# A nanobody against petunia arogenate dehydratase 2

A glutamine on a β-strand marks this site on the prephenate dehydratase domain of arogenate dehydratase 2 from Petunia hybrida. Its backbone hydrogen-bonds to the starting nanobody's CDR3 loop, with hydrophobic and charged residues nearby.

Target sequence: RVAYQGVRGAYSESAAEKAYPNCEAVPCEQFDTAFEAVERWLVDRAVLPIENSLGGSIHRNYDLLLRHRLHIVGEVKLAIRHCLLANNGVKIEDLKRVLSHPQALAQCENNLTKLGLVREAVDDTAGAAKYIAFQQLKDAGAVASLAAARIYGLNVLAQDIQDDSDNVTRFLMLAR

Starting nanobody: QVQLVESGGGLVQPGGSLRLSCAASGFTDYPFSDYAMGWFRQAPGQGLEAVAAISSNGDLTYYADSVKGRFTISRDNSKNTLYLQMNSLRAEDTAVYYCAANRVWIQGLSDFFEYWGQGTLVTVSS

Structure prediction before any mutation:
Amino acid sequence: RVAYQGVRGAYSESAAEKAYPNCEAVPCEQFDTAFEAVERWLVDRAVLPIENSLGGSIHRNYDLLLRHRLHIVGEVKLAIRHCLLANNGVKIEDLKRVLSHPQALAQCENNLTKLGLVREAVDDTAGAAKYIAFQQLKDAGAVASLAAARIYGLNVLAQDIQDDSDNVTRFLMLAR
Amino acid sequence: QVQLVESGGGLVQPGGSLRLSCAASGFTDYPFSDYAMGWFRQAPGQGLEAVAAISSNGDLTYYADSVKGRFTISRDNSKNTLYLQMNSLRAEDTAVYYCAANRVWIQGLSDFFEYWGQGTLVTVSS
């Protein structure tokens, strides 16, 4: 019913559920795929992150808006609350490294440095959580949402580790 | 300035119960409801030990293994107050208990907590 880019546990999934509480959120591998799903009547809506209060405008997504014939029918703002996630039984002192999207790592730079963790960039936040859970890594954590912790069965070692409390992402609701 | 004041400490027999309170005031930049809160304790001659922590809205809690099932952390954001209900108290629970606050909720790391109370003594003794 509502397409988003990412995997289960992504902030975009949370935005879709906030905008449409009874929706079926449909993960897409790429933003282009989400646009095409709406255009081809496979889903009713798509959610698109367009601006983050700390990171600014997401320019690639403006380009996609211009190239597609979808209408902006709404907006949702989602407060971004980054969590440090790890497998059960892993304590903060056991961690040597942390995986997440480069933007999420940058938003948590001071707190991650204070924890002494080596930052490793991967494609997305929820994917980092899924990876450490699937691989059962004991020396690595992930920066992702609380929703990702629940979906992948991870322990939350810290919450609100973003350096600035004003971390809000603006999502556009797209329809034909 | 944020100020944290603990109360409710005292002398109690083993197996007894005690409820600690932490009254918070002086919030200017951020309300109490934006802060994660924690209880720490220090027994004589020992280092500081994390006891429990609670997230700003209460969704996440942490308990040290030594207190799980016996202690309950809670908060009332309308009263700017943090609580620790301590049941089935043991002699090893004897310590000064500190309330602490921080914008980041984190398990067990005292170095992250920005604001601290002066502490309240709990003595568990026959």

All structures and outcomes here are computed predictions rather than measurements, and real binding may differ. Each variant is compared with the template, the best design so far. Replacements are always in the binder, and numbering runs sequentially along each chain, without an antibody scheme.

## The target strand and its flanks

Q: In CDR3, W105 lies along target V156, L157, A158 and Q159, sharing a backbone hydrogen bond with Q159. What does W105->F do?

A: The modelled interface improves, and F105 enters the template. Phenylalanine keeps the backbone bond and packs against just A158 and Q159. The smaller ring apparently suffices, though the contacts do not explain the gain.

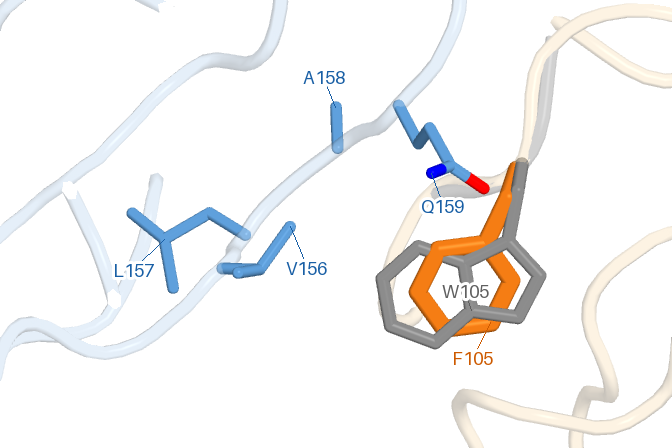
W105->F beside target V156 to Q159, with the old side chain gray, the new one orange and target residues blue. The close-ups each come from a single predicted structure, whose polar contacts are dashed; the text goes by what most predictions agree on, which may be fewer bonds.

Q: Binder Q107 rests on target L157, pairs with its backbone and hydrogen-bonds to the backbone of V156, while binder D111 grazes target K114. What follows from Q107->T with D111->N?

A: The pair is expected to enhance affinity slightly, and both are kept. T107 retains the packing and pairing, and its other hydrogen bond now goes to the L157 backbone. Binder N111 still only grazes K114. Neither replacement can be credited alone.

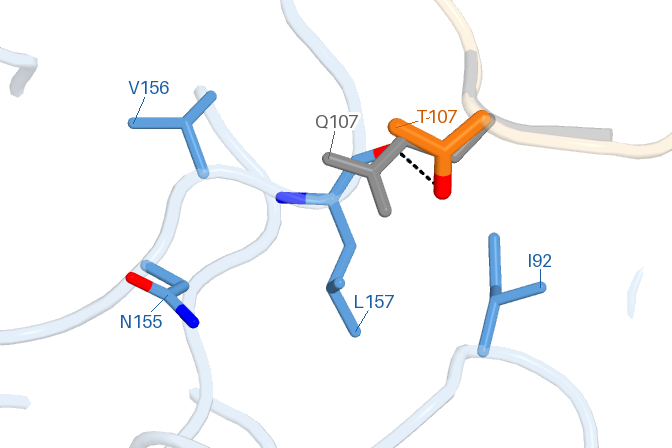
Q107->T near target I92, N155, V156 and L157.

Q: S56 in CDR2 brushes target R81 and D160, and V104 in CDR3 sits against target D160 and I161. How does S56->D with V104->I fare?

A: By the model, this variant is more likely to bind, and it becomes the template. D56 forms a salt bridge with R81, though it also approaches the like-charged D160. I104 keeps valine's partners. The charge pair, the larger side chain or their combination could be responsible.

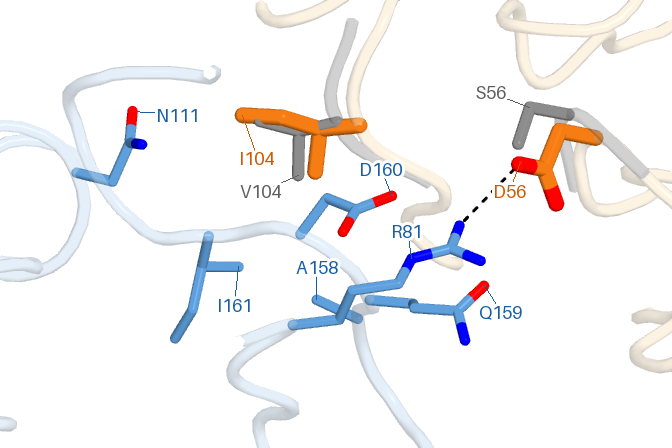
S56->D and V104->I with target residues including R81, D160 and I161.

Q: Y30 in CDR1 hydrogen-bonds to target S165, and L60 in CDR2 lies against target V156 and Q159. What happens with Y30->R and L60->M?

A: The modelled interface deteriorates, so the template stands. Both new residues keep the old partners, and packing even appears between binder R103 and target S165 and between binder F105 and target V156. These contacts leave the decline unexplained.

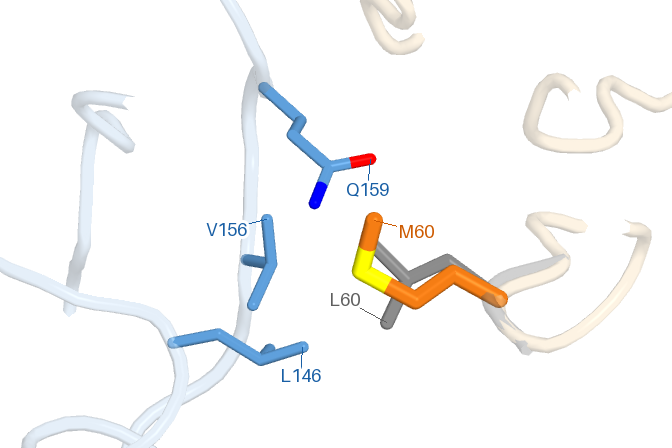
L60->M beside target L146, V156 and Q159.

## Between the strand and the helices

Q: Binder I106 nestles against target I92, in a helix, and A158, in the strand. What is the effect of I106->F?

A: It is expected to reduce affinity and is dropped. The ring keeps A158 but exchanges I92 for target L115, and binder N111 loses a backbone hydrogen bond that it makes to target K114 in the template. A branched aliphatic side chain probably fits this space better than a broad, rigid ring.

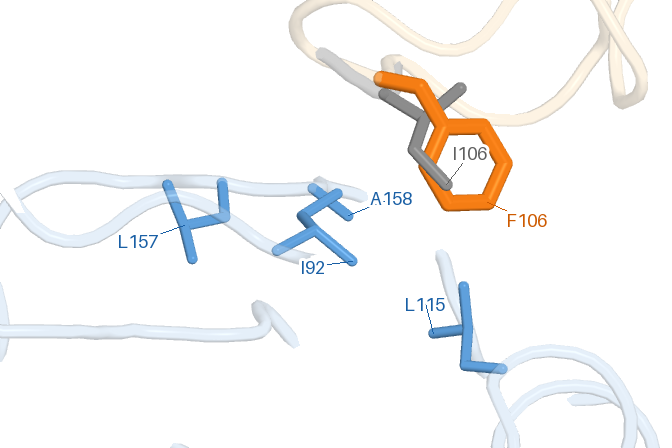
I106->F among target I92, L115, L157 and A158.

Q: Binder T107 holds target L157 through packing, backbone pairing and a further hydrogen bond. How does T107->V compare?

A: Predicted affinity is about the same, and T107 stays. Valine has a similar shape without the hydroxyl, and preserves the packing and pairing, which suggests that the hydroxyl is dispensable. Elsewhere, binder R103 gains a hydrogen bond to target S165, while binder I104 leaves target I161 and binder N111 loses its bond to target K114.

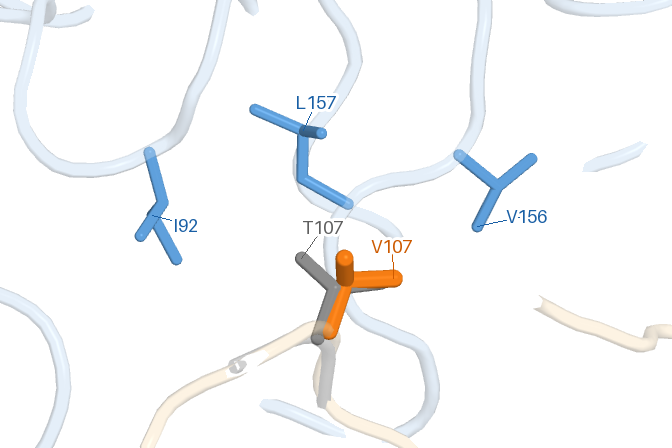
T107->V next to target I92, V156 and L157.

Q: Binder I106 contacts target I92 and A158, and binder N111 has its backbone hydrogen bond to target K114. What comes of I106->S with N111->W?

A: The variant is far less likely to bind, by the model, and is set aside. Its placement on the target is too uncertain for contacts to be read. Serine may leave a hydrophobic space empty, or tryptophan may crowd the helix, but the effects cannot be separated.

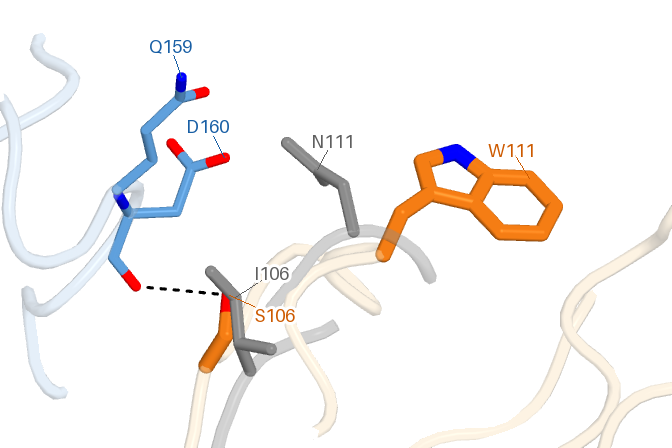
I106->S and N111->W, with the old binder laid onto the new pose near target Q159 and D160.

Q: Binder F105 lies on target A158 and Q159, beside binder I106 on target I92 and A158. What do F105->Y and I106->V do together?

A: The modelled interface is about as good as before, and neither is kept. Y105 reproduces phenylalanine's contacts, while V106 only skims target I92, L157 and A158. Binder R103 and L109 gain contacts with target S165 and E93, respectively, as links to target I161 and K114 lapse. Gains and losses may balance.

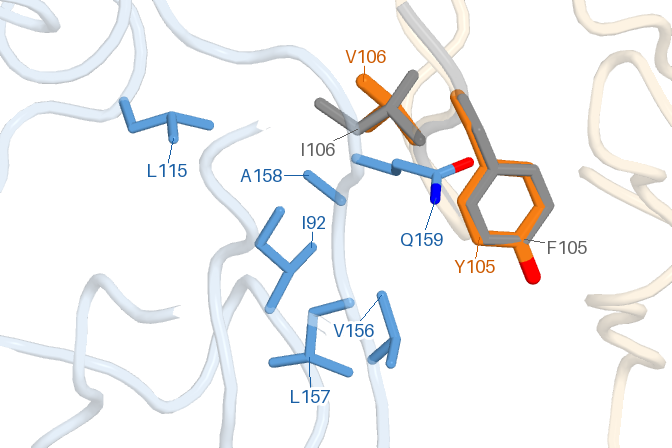
F105->Y and I106->V with target I92, L115 and V156 to Q159.

## The CDR3 approach to the strand

Q: Binder N102, early in CDR3, has no lasting contact with the target. What does N102->S bring?

A: An improvement in the modelled interface, so S102 is carried forward. Serine makes no steady contact either, but binder N111 now packs against target K114, while binder I104 leaves target I161. An indirect effect on loop shape is plausible, although the contacts do not establish it.

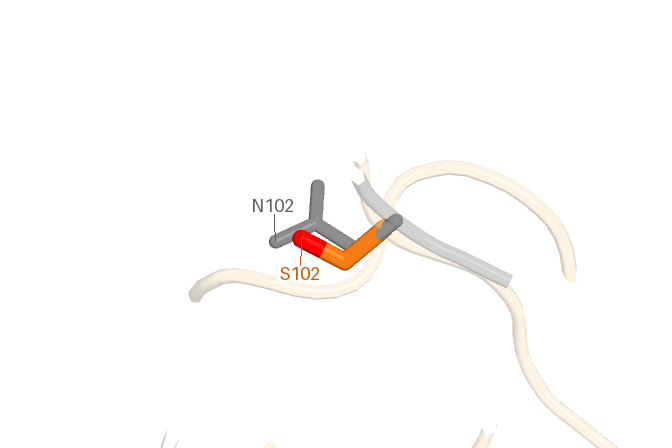
N102->S, with no target residue close enough to be drawn.

Q: Binder I104 now rests on target D160, and binder F105 on target A158 and Q159. What results from restoring the starting residues with I104->V and F105->W?

A: Little change in affinity is expected, and the template is retained. V104 keeps D160, and W105 again spans V156 to Q159 with its backbone bond intact. A salt bridge from binder D59 to target R150 disappears. Phenylalanine's earlier advantage may depend on the surrounding sequence.

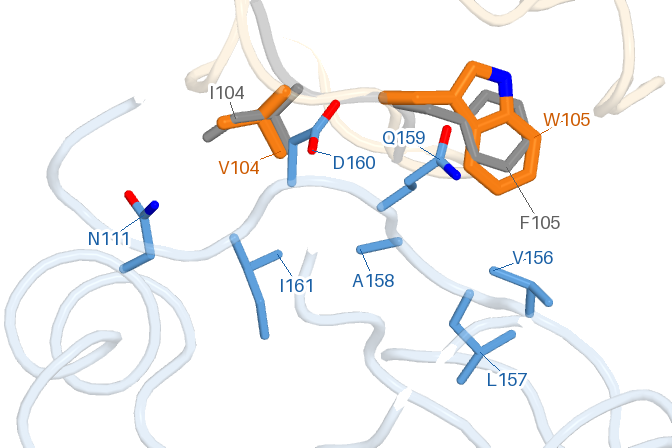
I104->V and F105->W with target N111 and the stretch from V156 to I161.

## The charged rim and the helical face

Q: Binder D56 forms a salt bridge with target R81 while sitting close to target D160. How does D56->S fare alone?

A: By the model, binding is about as likely as before, and D56 remains. Serine scarcely reaches R81, so the salt bridge seems to bring little net benefit. Repulsion from D160 may offset the attraction.

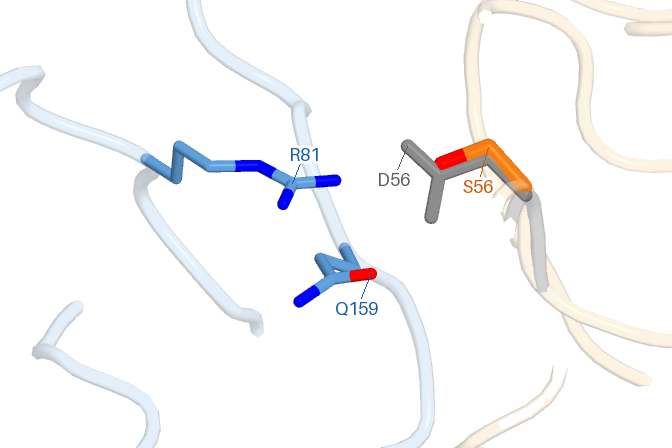
D56->S near target R81 and Q159.

Q: S55 in CDR2 lightly touches target Q159, and L109 in CDR3 leans on target I92. What happens with S55->L and L109->M?

A: Together they are expected to reduce affinity, and both are discarded. L55 packs against Q159 and M109 reaches target L115 as well as I92, while binder D59 loses its salt bridge to target R150. That bridge can vanish without penalty, so an awkward fit of either new side chain may matter more.

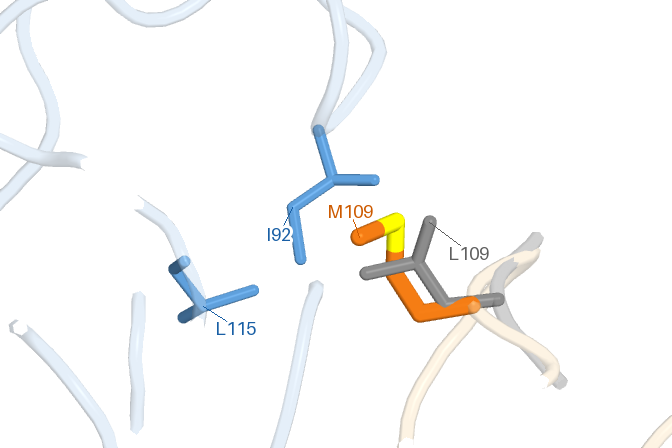
L109->M beside target I92 and L115.

Q: D29 in CDR1 makes no consistent contact with the target. What follows from D29->E?

A: The predicted outcome is essentially unchanged, and the template keeps D29. Glutamate preserves the charge and likewise finds no steady partner. The bridge from binder D59 to target R150 is again absent, at no evident cost.

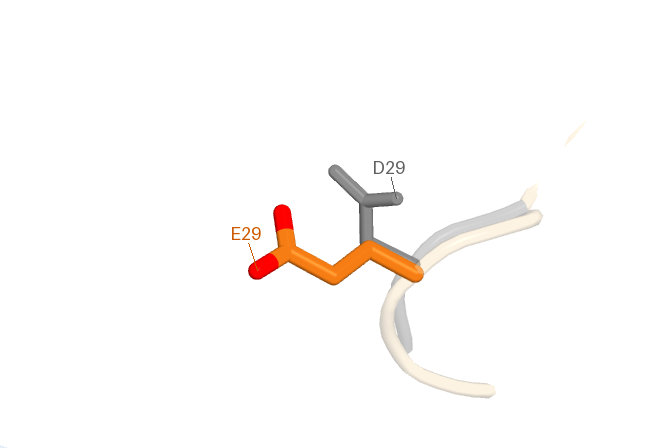
D29->E, with no target residue near enough to show.

Q: Binder F112 lies against target N111, K114 and L115 on a helix. What does F112->H do?

A: The modelled interface deteriorates, and F112 stays. Histidine retains only K114, and the binder's own N111 loses both its hydrogen bond and its packing with that lysine. The smaller, more polar ring probably covers the leucine and the lysine's hydrocarbon stem less well.

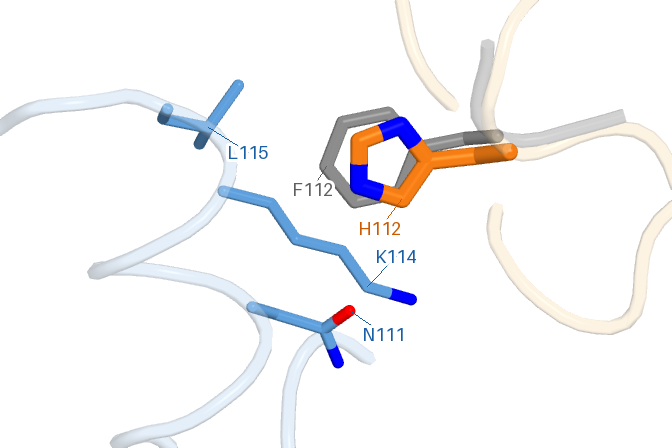
F112->H against target N111, K114 and L115.

## The strand ends and the CDR2 edge

Q: Binder I104 touches target D160, while binder T107 packs against target L157 and hydrogen-bonds to its backbone. How does I104->M with T107->F compare?

A: This variant is slightly less likely to bind, by the model, and is not adopted. M104 reaches target N111, A158 and I161, but F107 loses the hydrogen bonds and hardly meets L157. Binder D59 and N111 also lose their links to target R150 and K114. Disrupted backbone pairing is a plausible cause, though neither replacement is tested alone.

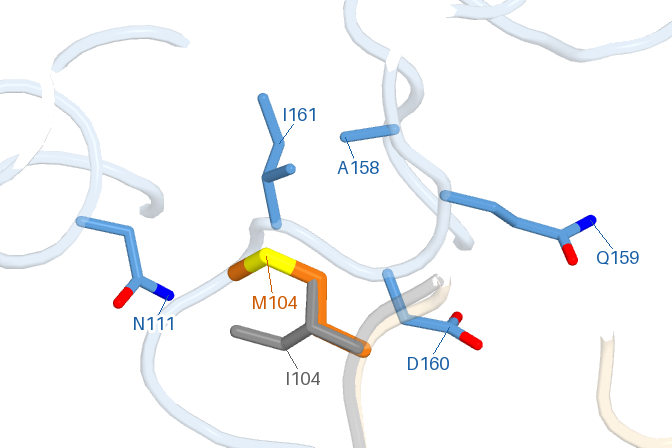
I104->M among target N111 and A158 to I161.

Q: Binder D56 pairs with target R81, and binder T107 with target L157. What comes of combining D56->S and T107->Q?

A: Expected affinity holds roughly steady, leaving the template as it is. S56 just brushes R81, while Q107 keeps the L157 packing and pairing and bonds to the backbone of target V156. Binder I104 regains target I161, and binder D59 loses target R150. Position 107 seems tolerant so long as its backbone pairing survives.

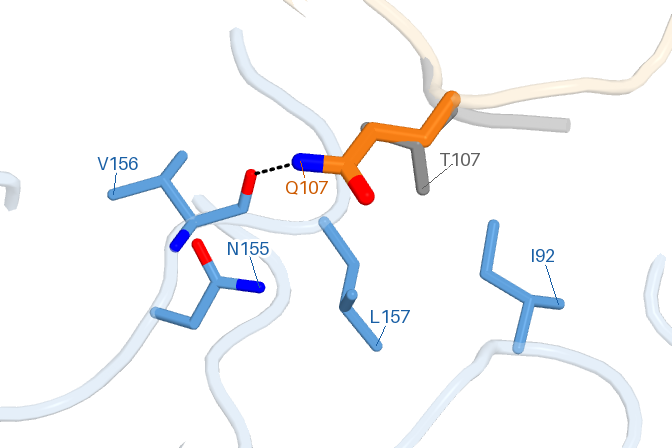
T107->Q near target I92, N155, V156 and L157.

Q: D59 in CDR2 forms a salt bridge with target R150, whereas E114 in CDR3 has no stable target partner. What is the effect of D59->E with E114->H?

A: The modelled interface is much the same, and neither is carried forward. E59 maintains the bridge, and H114 makes no steady contact. The flexible arginine can presumably accommodate either length of acidic side chain.

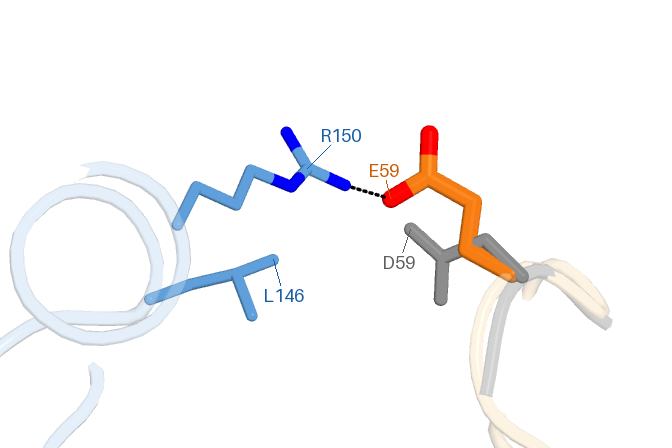
D59->E beside target L146 and R150.

## The whole interface

The best design carries S56->D, N102->S, V104->I, W105->F, Q107->T and D111->N. By the model, it is far more likely to bind than the starting nanobody, and its interface is predicted with confidence.

Final nanobody: QVQLVESGGGLVQPGGSLRLSCAASGFTDYPFSDYAMGWFRQAPGQGLEAVAAISDNGDLTYYADSVKGRFTISRDNSKNTLYLQMNSLRAEDTAVYYCAASRIFITGLSNFFEYWGQGTLVTVSS

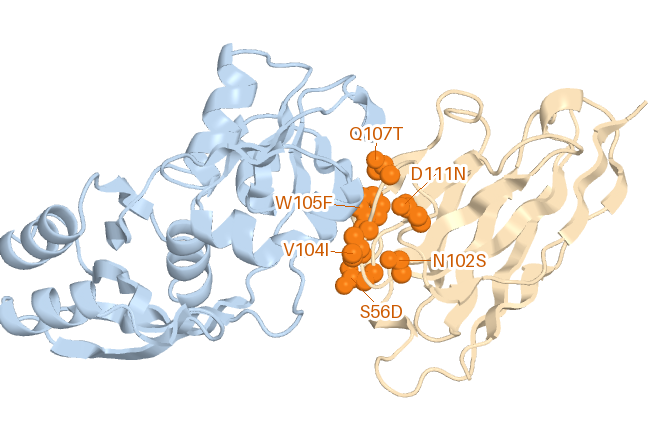
The final complex, with the target pale blue, the binder pale orange and side chains that differ from the start as orange spheres.

The predictions favor a CDR3 that runs along the target strand, with binder positions 105 and 107 pairing backbone to backbone with target Q159 and L157. An aromatic ring suits 105, with phenylalanine ahead of tryptophan in one setting. Threonine, valine and glutamine all serve at 107.

Toward the helices, they favor hydrophobic side chains of suitable shape: a branched aliphatic residue at 106 against target I92 and A158, and phenylalanine at 112 against target K114 and L115. Binder L109 and L60 add packing on either side, and serine is preferred to asparagine at 102 despite making no steady contact. Salt bridges from binder D56 and D59 appear optional, while one from framework D65 to target K91 is untested.

The predictions argue against phenylalanine at 106, histidine at 112 and, most strongly, serine at 106 combined with tryptophan at 111. They also disfavor Y30->R with L60->M, S55->L with L109->M and, mildly, I104->M with T107->F. Each of those pairs adds packing somewhere, so at this site a close fit appears to count for more than extra contact.